A minibinder against the signal recognition particle

The target was a protein sequence from the signal recognition particle, possibly a single domain. Its site was mainly helical, with methionine, leucine and aromatic side chains bordered by polar ones.

Target sequence: MITRFALALTIAGGGASQSNAQEDLARMMRAAELGSVLASEEICDLSYKQAAIEAWIDKNVPADDIMFASSLDTAVMGGKFGYRDQTTSERTAHCAAIKKTAKHYGFID

Starting binder, 63 residues: ENIDENKAYKITIYRKDKKGESFHEFFVPYDEKKKKEKKKLFKRVKKENPDIDYRFDIELIEN

Predicted complex (target, then binder):
Amino acid sequence: MITRFALALTIAGGGASQSNAQEDLARMMRAAELGSVLASEEICDLSYKQAAIEAWIDKNVPADDIMFASSLDTAVMGGKFGYRDQTTSERTAHCAAIKKTAKHYGFID
Amino acid sequence: ENIDENKAYKITIYRKDKKGESFHEFFVPYDEKKKKEKKKLFKRVKKENPDIDYRFDIELIEN
Repeated sequence: MITRFALALTIAGGGASQSNAQEDLARMMRAAELGSVLASEEICDLSYKQAAIEAWIDKNVPADDIMFASSLDTAVMGGKFGYRDQTTSERTAHCAAIKKTAKHYGFID
Repeated sequence: ENIDENKAYKITIYRKDKKGESFHEFFVPYDEKKKKEKKKLFKRVKKENPDIDYRFDIELIEN
């Protein structure tokens, strides 16, 4: 007794490959976008509202993105490293952009 | 699994289609295995979406 739809699913593999690539990119992008903002909290002298972060995740991260927390942690660690060695002007521009994003997300007033 | 504290990858993603364009830049910890996985993903995305102007870049950043 062989599973018919197991083979039928593999027959539609081209569609799954296409869907998986776009969805895999979206998962990475969500984690990267939040991660960059969270990684900048300390270096931009900000203090984010924790409930707003939770709300952003509830709104923007699908329930089936089960690896989001791990991906976010990785993105935060990467961002903290990447932003350490900025010139003064780069830091100023970076933090100006982060403040606008954080306000838009409701993380700060 | 072994993260090098002195290295990271900067990833840049540009996308342009009929609806608009976007640009994203972020960092991830240094991991050659993960870099290869991302390169494969980016190639698949471009191949599957020839009508979208995707540009991906992965740059090593060292202290």

At the start, the binder's helix and three strands covered target L25, M28 and M29, and also reached the stretch from T74 to Y83. All structures and outcomes here were predicted, and none was measured.

The first mutant carried D to S at position 31 and N to Q at position 63, and predicted binding improved. Binder N63 had only grazed target F81, R84 and D85, whereas the longer glutamine packed against F81. Loop position 31 made no lasting contact either way. Extra reach is a plausible explanation, though the edits were not separated. Both entered the running best.

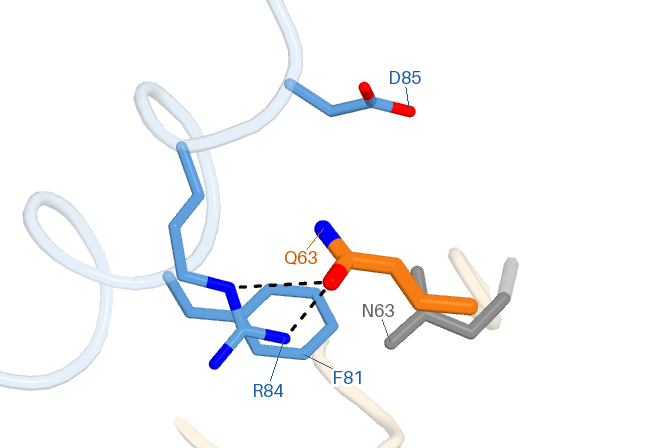
N63Q near target F81, R84 and D85, with the old side chain gray, the new one orange and target residues blue. These views use one predicted model apiece and draw its polar contacts as dashes; the text goes by what most predictions agree on, which may be fewer bonds.

When N to Y at position 6 and F to H at position 42 were introduced, predicted binding was greatly weakened. Binder N6 had brushed target F81, and helix residue F42 had rested on target M28. Histidine may be too polar there, but the mutant could not be placed reliably.

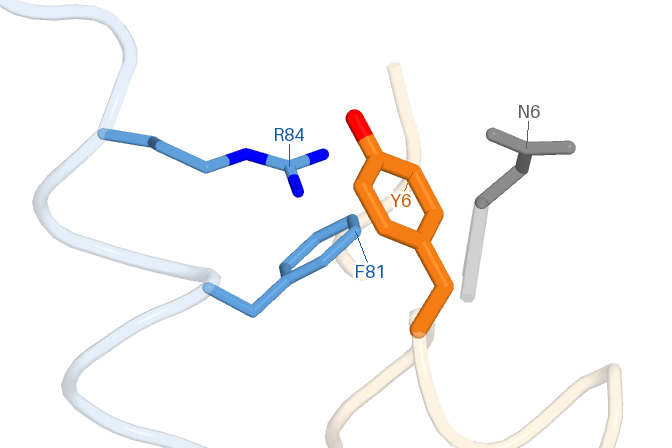
N6Y, overlaid on the earlier design's pose, with target F81 and R84.

With N to R at position 6 and F to Y at position 42 in place, modelled binding was weaker than for the running best. The tyrosine still met target M28, but the arginine held no contact, and binder I3 and V28 left target M77 and T74. Either edit could have been responsible.

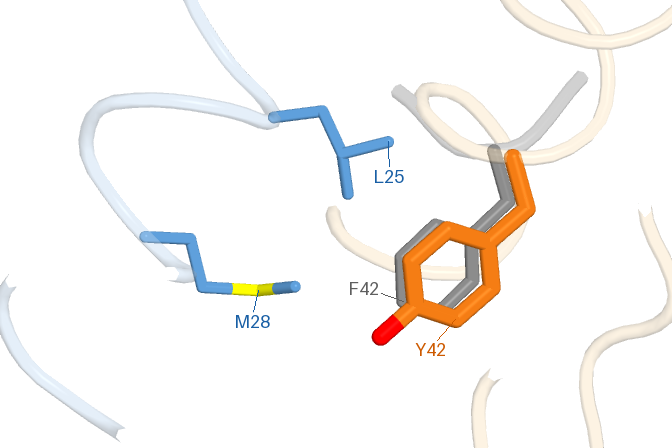
F42Y with target L25 and M28.

Modelling E to M at position 48 suggested much poorer binding. This helix glutamate had hydrogen-bonded to target S19. Methionine packed against target Q18, A21 and Q22 instead, and binder N49 lost its packing on Q22. Nonpolar contact apparently could not replace a hydrogen bond at this edge.

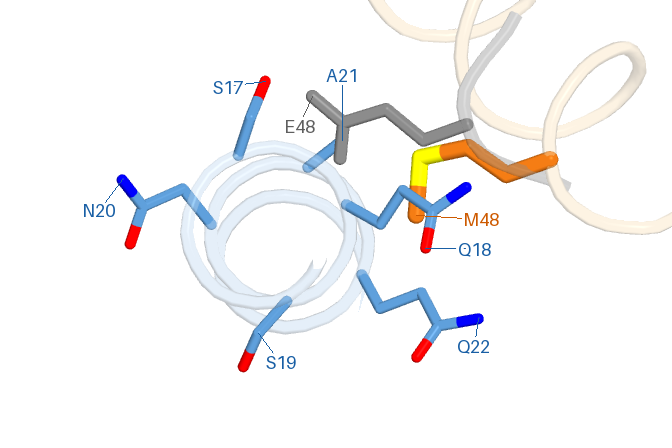
E48M beside target residues S17 to Q22.

For R to G at position 44 with E to T at position 48, the prediction was a sharp deterioration. Binder R44 had lain against target A21 and formed a salt bridge with D24; glycine barely reached A21. Threonine lost the bond to target S19, and binder N49 again slipped off Q22. Lost polar contacts and glycine's poor helix propensity could both have mattered.

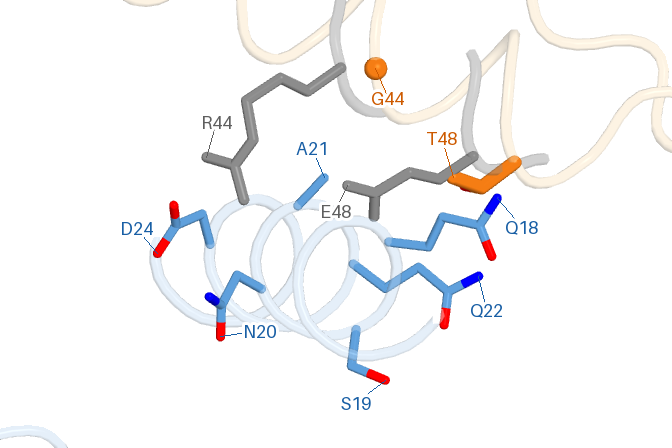
E48T and R44G with target S19, A21, Q22 and D24.

Predicted binding by the mutant with K to T at position 34 and F to M at position 56 trailed far behind the running best. Helix position 34 lost a faint contact with target T74, while strand position 56 skimmed target L25 as before. Binder I3 and V28 also left target M77 and T74. These modest changes hardly explain so large a drop.

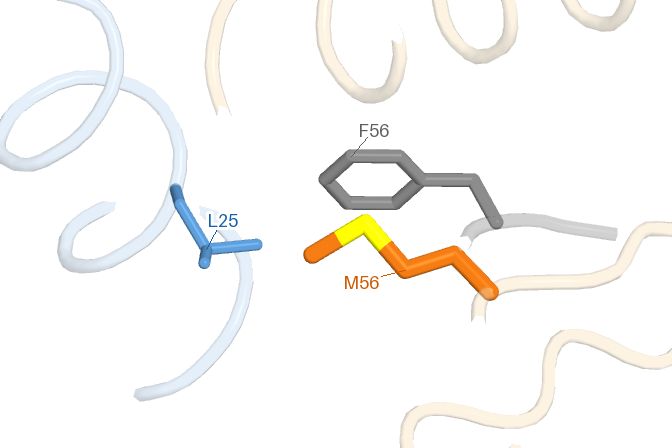
F56M with target L25.

Next came R to Q at position 15 and F to R at position 26, and computed binding deteriorated badly. Binder R15 had touched target I11, which glutamine did not. Strand residue F26 had covered target M28 and A32, but arginine kept only A32, and the binder's I3 and V28 contacts went too. A charge probably suits this nonpolar patch poorly, though the pair left that unproven.

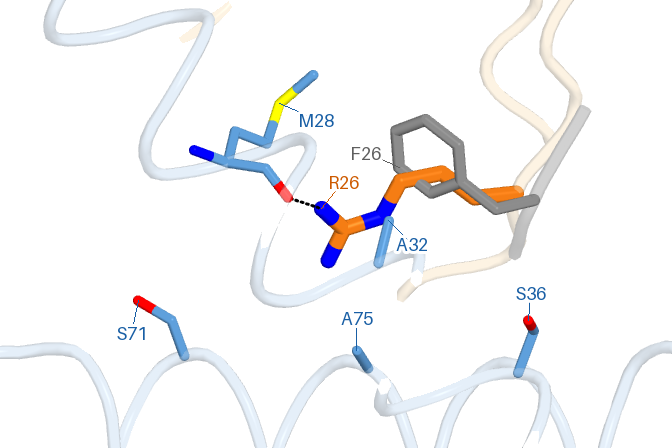
F26R with target M28, A32 and S36.

Introducing H to K at position 24 and L to I at position 41 weakened predicted binding. Like the histidine, the lysine packed on target M29. It gave up A6 and gained a salt bridge to E33, but lay near target R4, whose like charge may have offset the gain. In the helix, isoleucine traded target A21 for L25 while keeping D24, and binder N49 lost its packing on Q22.

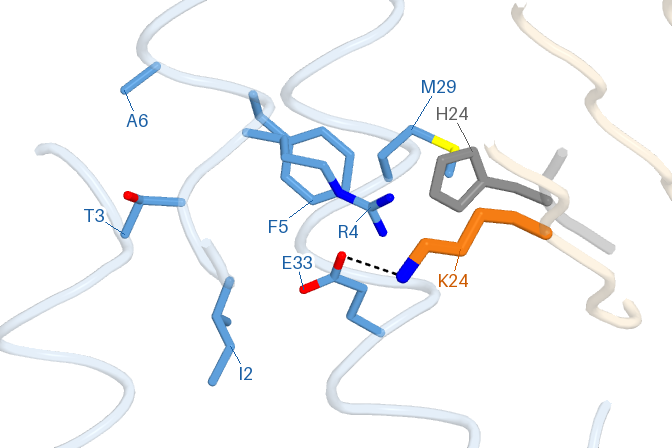
H24K with target R4, A6, M29 and E33.

With F to L at position 27, binding was predicted to be weaker than for the running best. This strand phenylalanine had spanned target G78, G82 and Y83; leucine reached only G82. Binder V28 and I61 lost target T74 and F81, although H24 gained F5. Glycines leave a flat patch on a helix, which a ring probably covers better than a branched side chain.

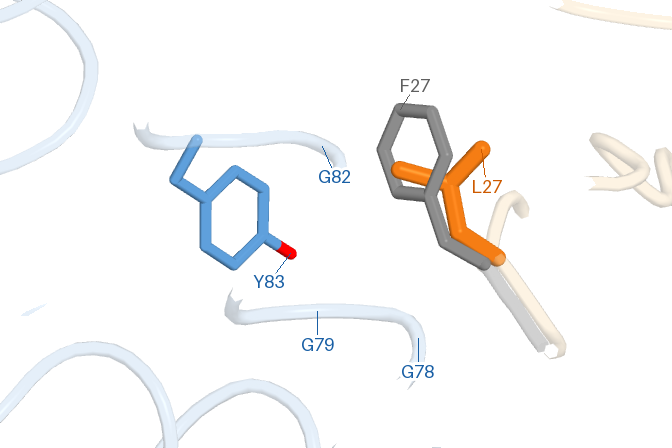
F27L with target G78, G79, G82 and Y83.

Modelling A to G at position 8 suggested better binding. The strand alanine had packed on target F81, which glycine scarcely touched, and binder V28 left target T74. However, binder E5 gained a backbone hydrogen bond to target R84. Removing the methyl group may have let the adjoining loop settle against the target. The edit joined the running best.

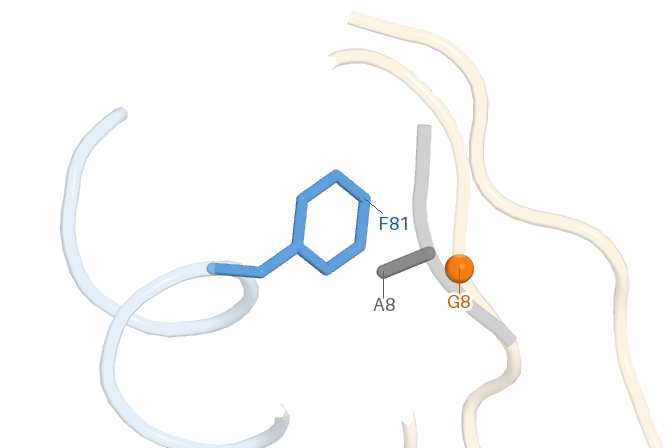
A8G with target F81.

For R to W at position 15, the prediction was a steep fall in binding. Neither side chain held a target contact in this background, yet the binder shifted, and its F42 and F56 came off target L25. The effect was presumably indirect.

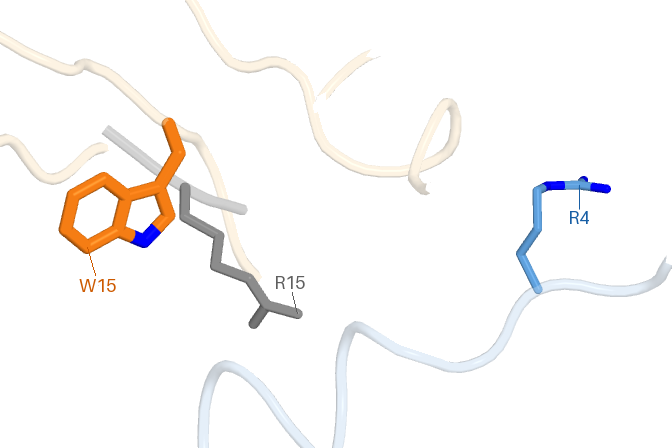
R15W with target R4.

Predicted binding by the mutant with G to R at position 8 and I to F at position 61 fell far short of the running best. Arginine packed on target F81, and the strand phenylalanine added target G82 to isoleucine's F81 contact. But binder E5 lost its bond to target R84, and binder P29 left M77 and G78. The added bulk may have propped the surfaces apart.

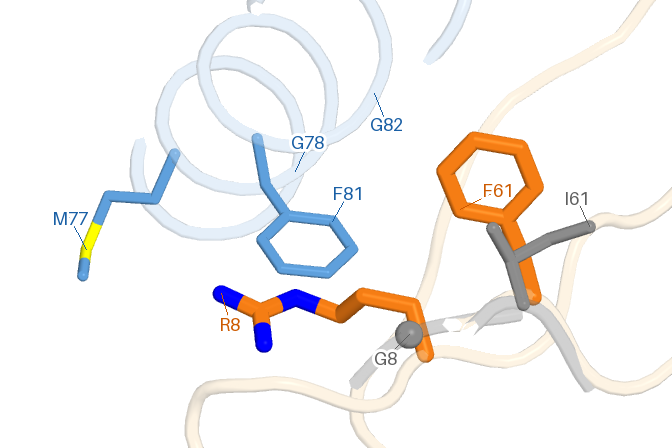
I61F and G8R with target M77, G78, F81 and G82.

After E to K at position 5, computed binding was essentially unchanged. This loop residue bonded to target R84 through the backbone both before and after, which probably explains why reversing the charge mattered so little. The running best kept E5.

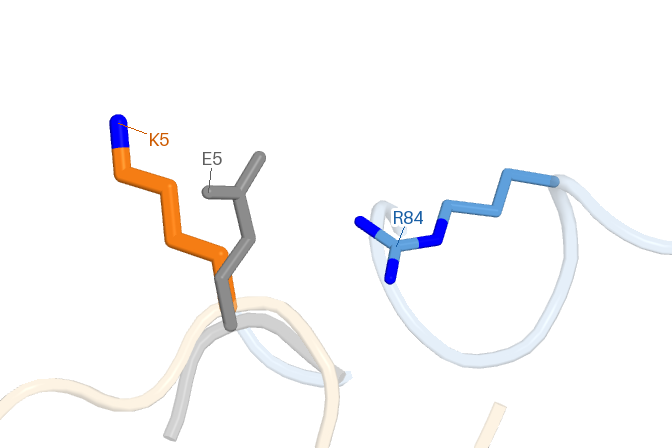
E5K with target R84.

When N to R at position 49 and I to A at position 52 were introduced, predicted binding was severely weakened. In this binder loop, N49 had packed against and hydrogen-bonded to target Q22, which I52 only brushed. Disrupting that amide pairing is a possible cause, but no dependable pose emerged.

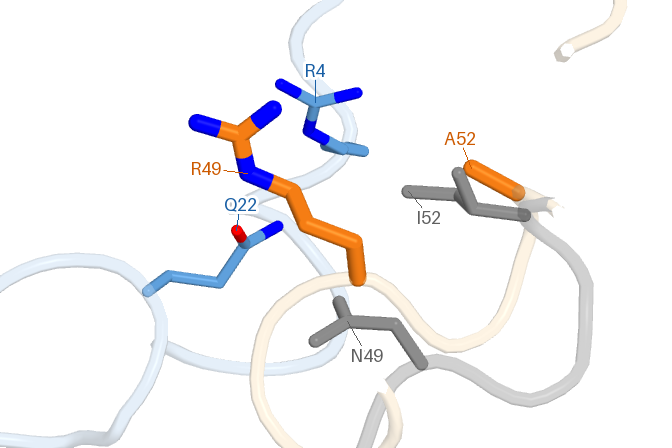
N49R and I52A, overlaid on the earlier design's pose, with target R4 and Q22.

With R to Q at position 15 alone, modelled binding was much weaker than for the running best. Neither residue held a target contact, yet binder F42 left target L25 and binder Q63 lost a hydrogen bond to target R84. As with tryptophan, local contacts do not explain the drop. It also means the earlier pairing with F26R cannot be blamed simply on position 26.

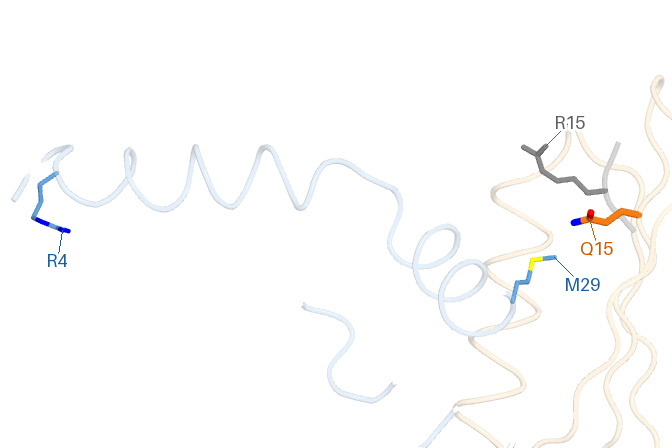
R15Q with target R4 and M29.

Modelling H to K at position 24 with P to F at position 29 suggested poorer binding. Lysine again kept target M29 and bridged to E33. Strand residue P29 had packed on target T74, M77 and G78; phenylalanine packed on M77 and F81 and made a backbone hydrogen bond with T74. Binder V28 gained target A75, but binder E5 and Q63 lost their bonds to R84, which may have outweighed the gains.

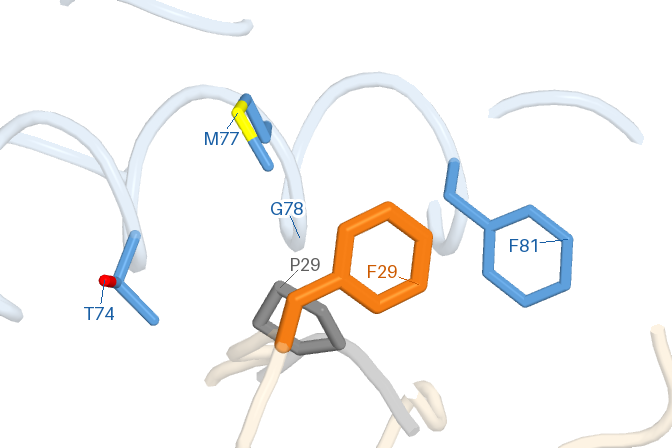
P29F with target T74, M77, G78 and F81.

The overall best design carried A8G, D31S and N63Q. It had a confidently modelled interface and was predicted to bind far better than the start.

Final binder: ENIDENKGYKITIYRKDKKGESFHEFFVPYSEKKKKEKKKLFKRVKKENPDIDYRFDIELIEQ

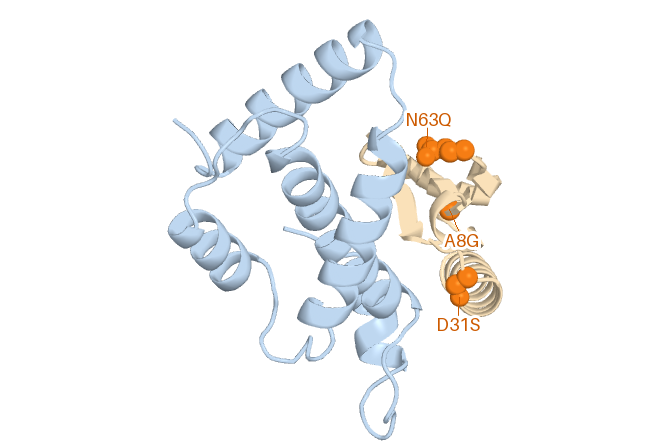
The final complex, target pale blue and binder pale orange, with side chains that differ from the start as orange spheres.

The predictions favor nonpolar cover for target L25, M28 and M29, supplied by binder I13, F26, F42, V45, Y54 and F56, with H24 alongside. Over the target's glycine-rich helix, they favor an aromatic ring at binder position 27, proline at 29 and glycine at 8. The edges call for polar partners: binder R44 for target D24, E48 for the backbone near target A21, N49 for target Q22, and Q63 and the backbone at position 5 for target R84. Several of these preferences rest on paired edits or on contacts alone.

The predictions argue against replacing binder R15, despite its lack of steady contact, and against methionine for E48 or leucine for F27. More tentatively, they disfavor lysine at binder position 24 and added bulk near target F81, where new contacts came with the loss of hydrogen bonds to R84.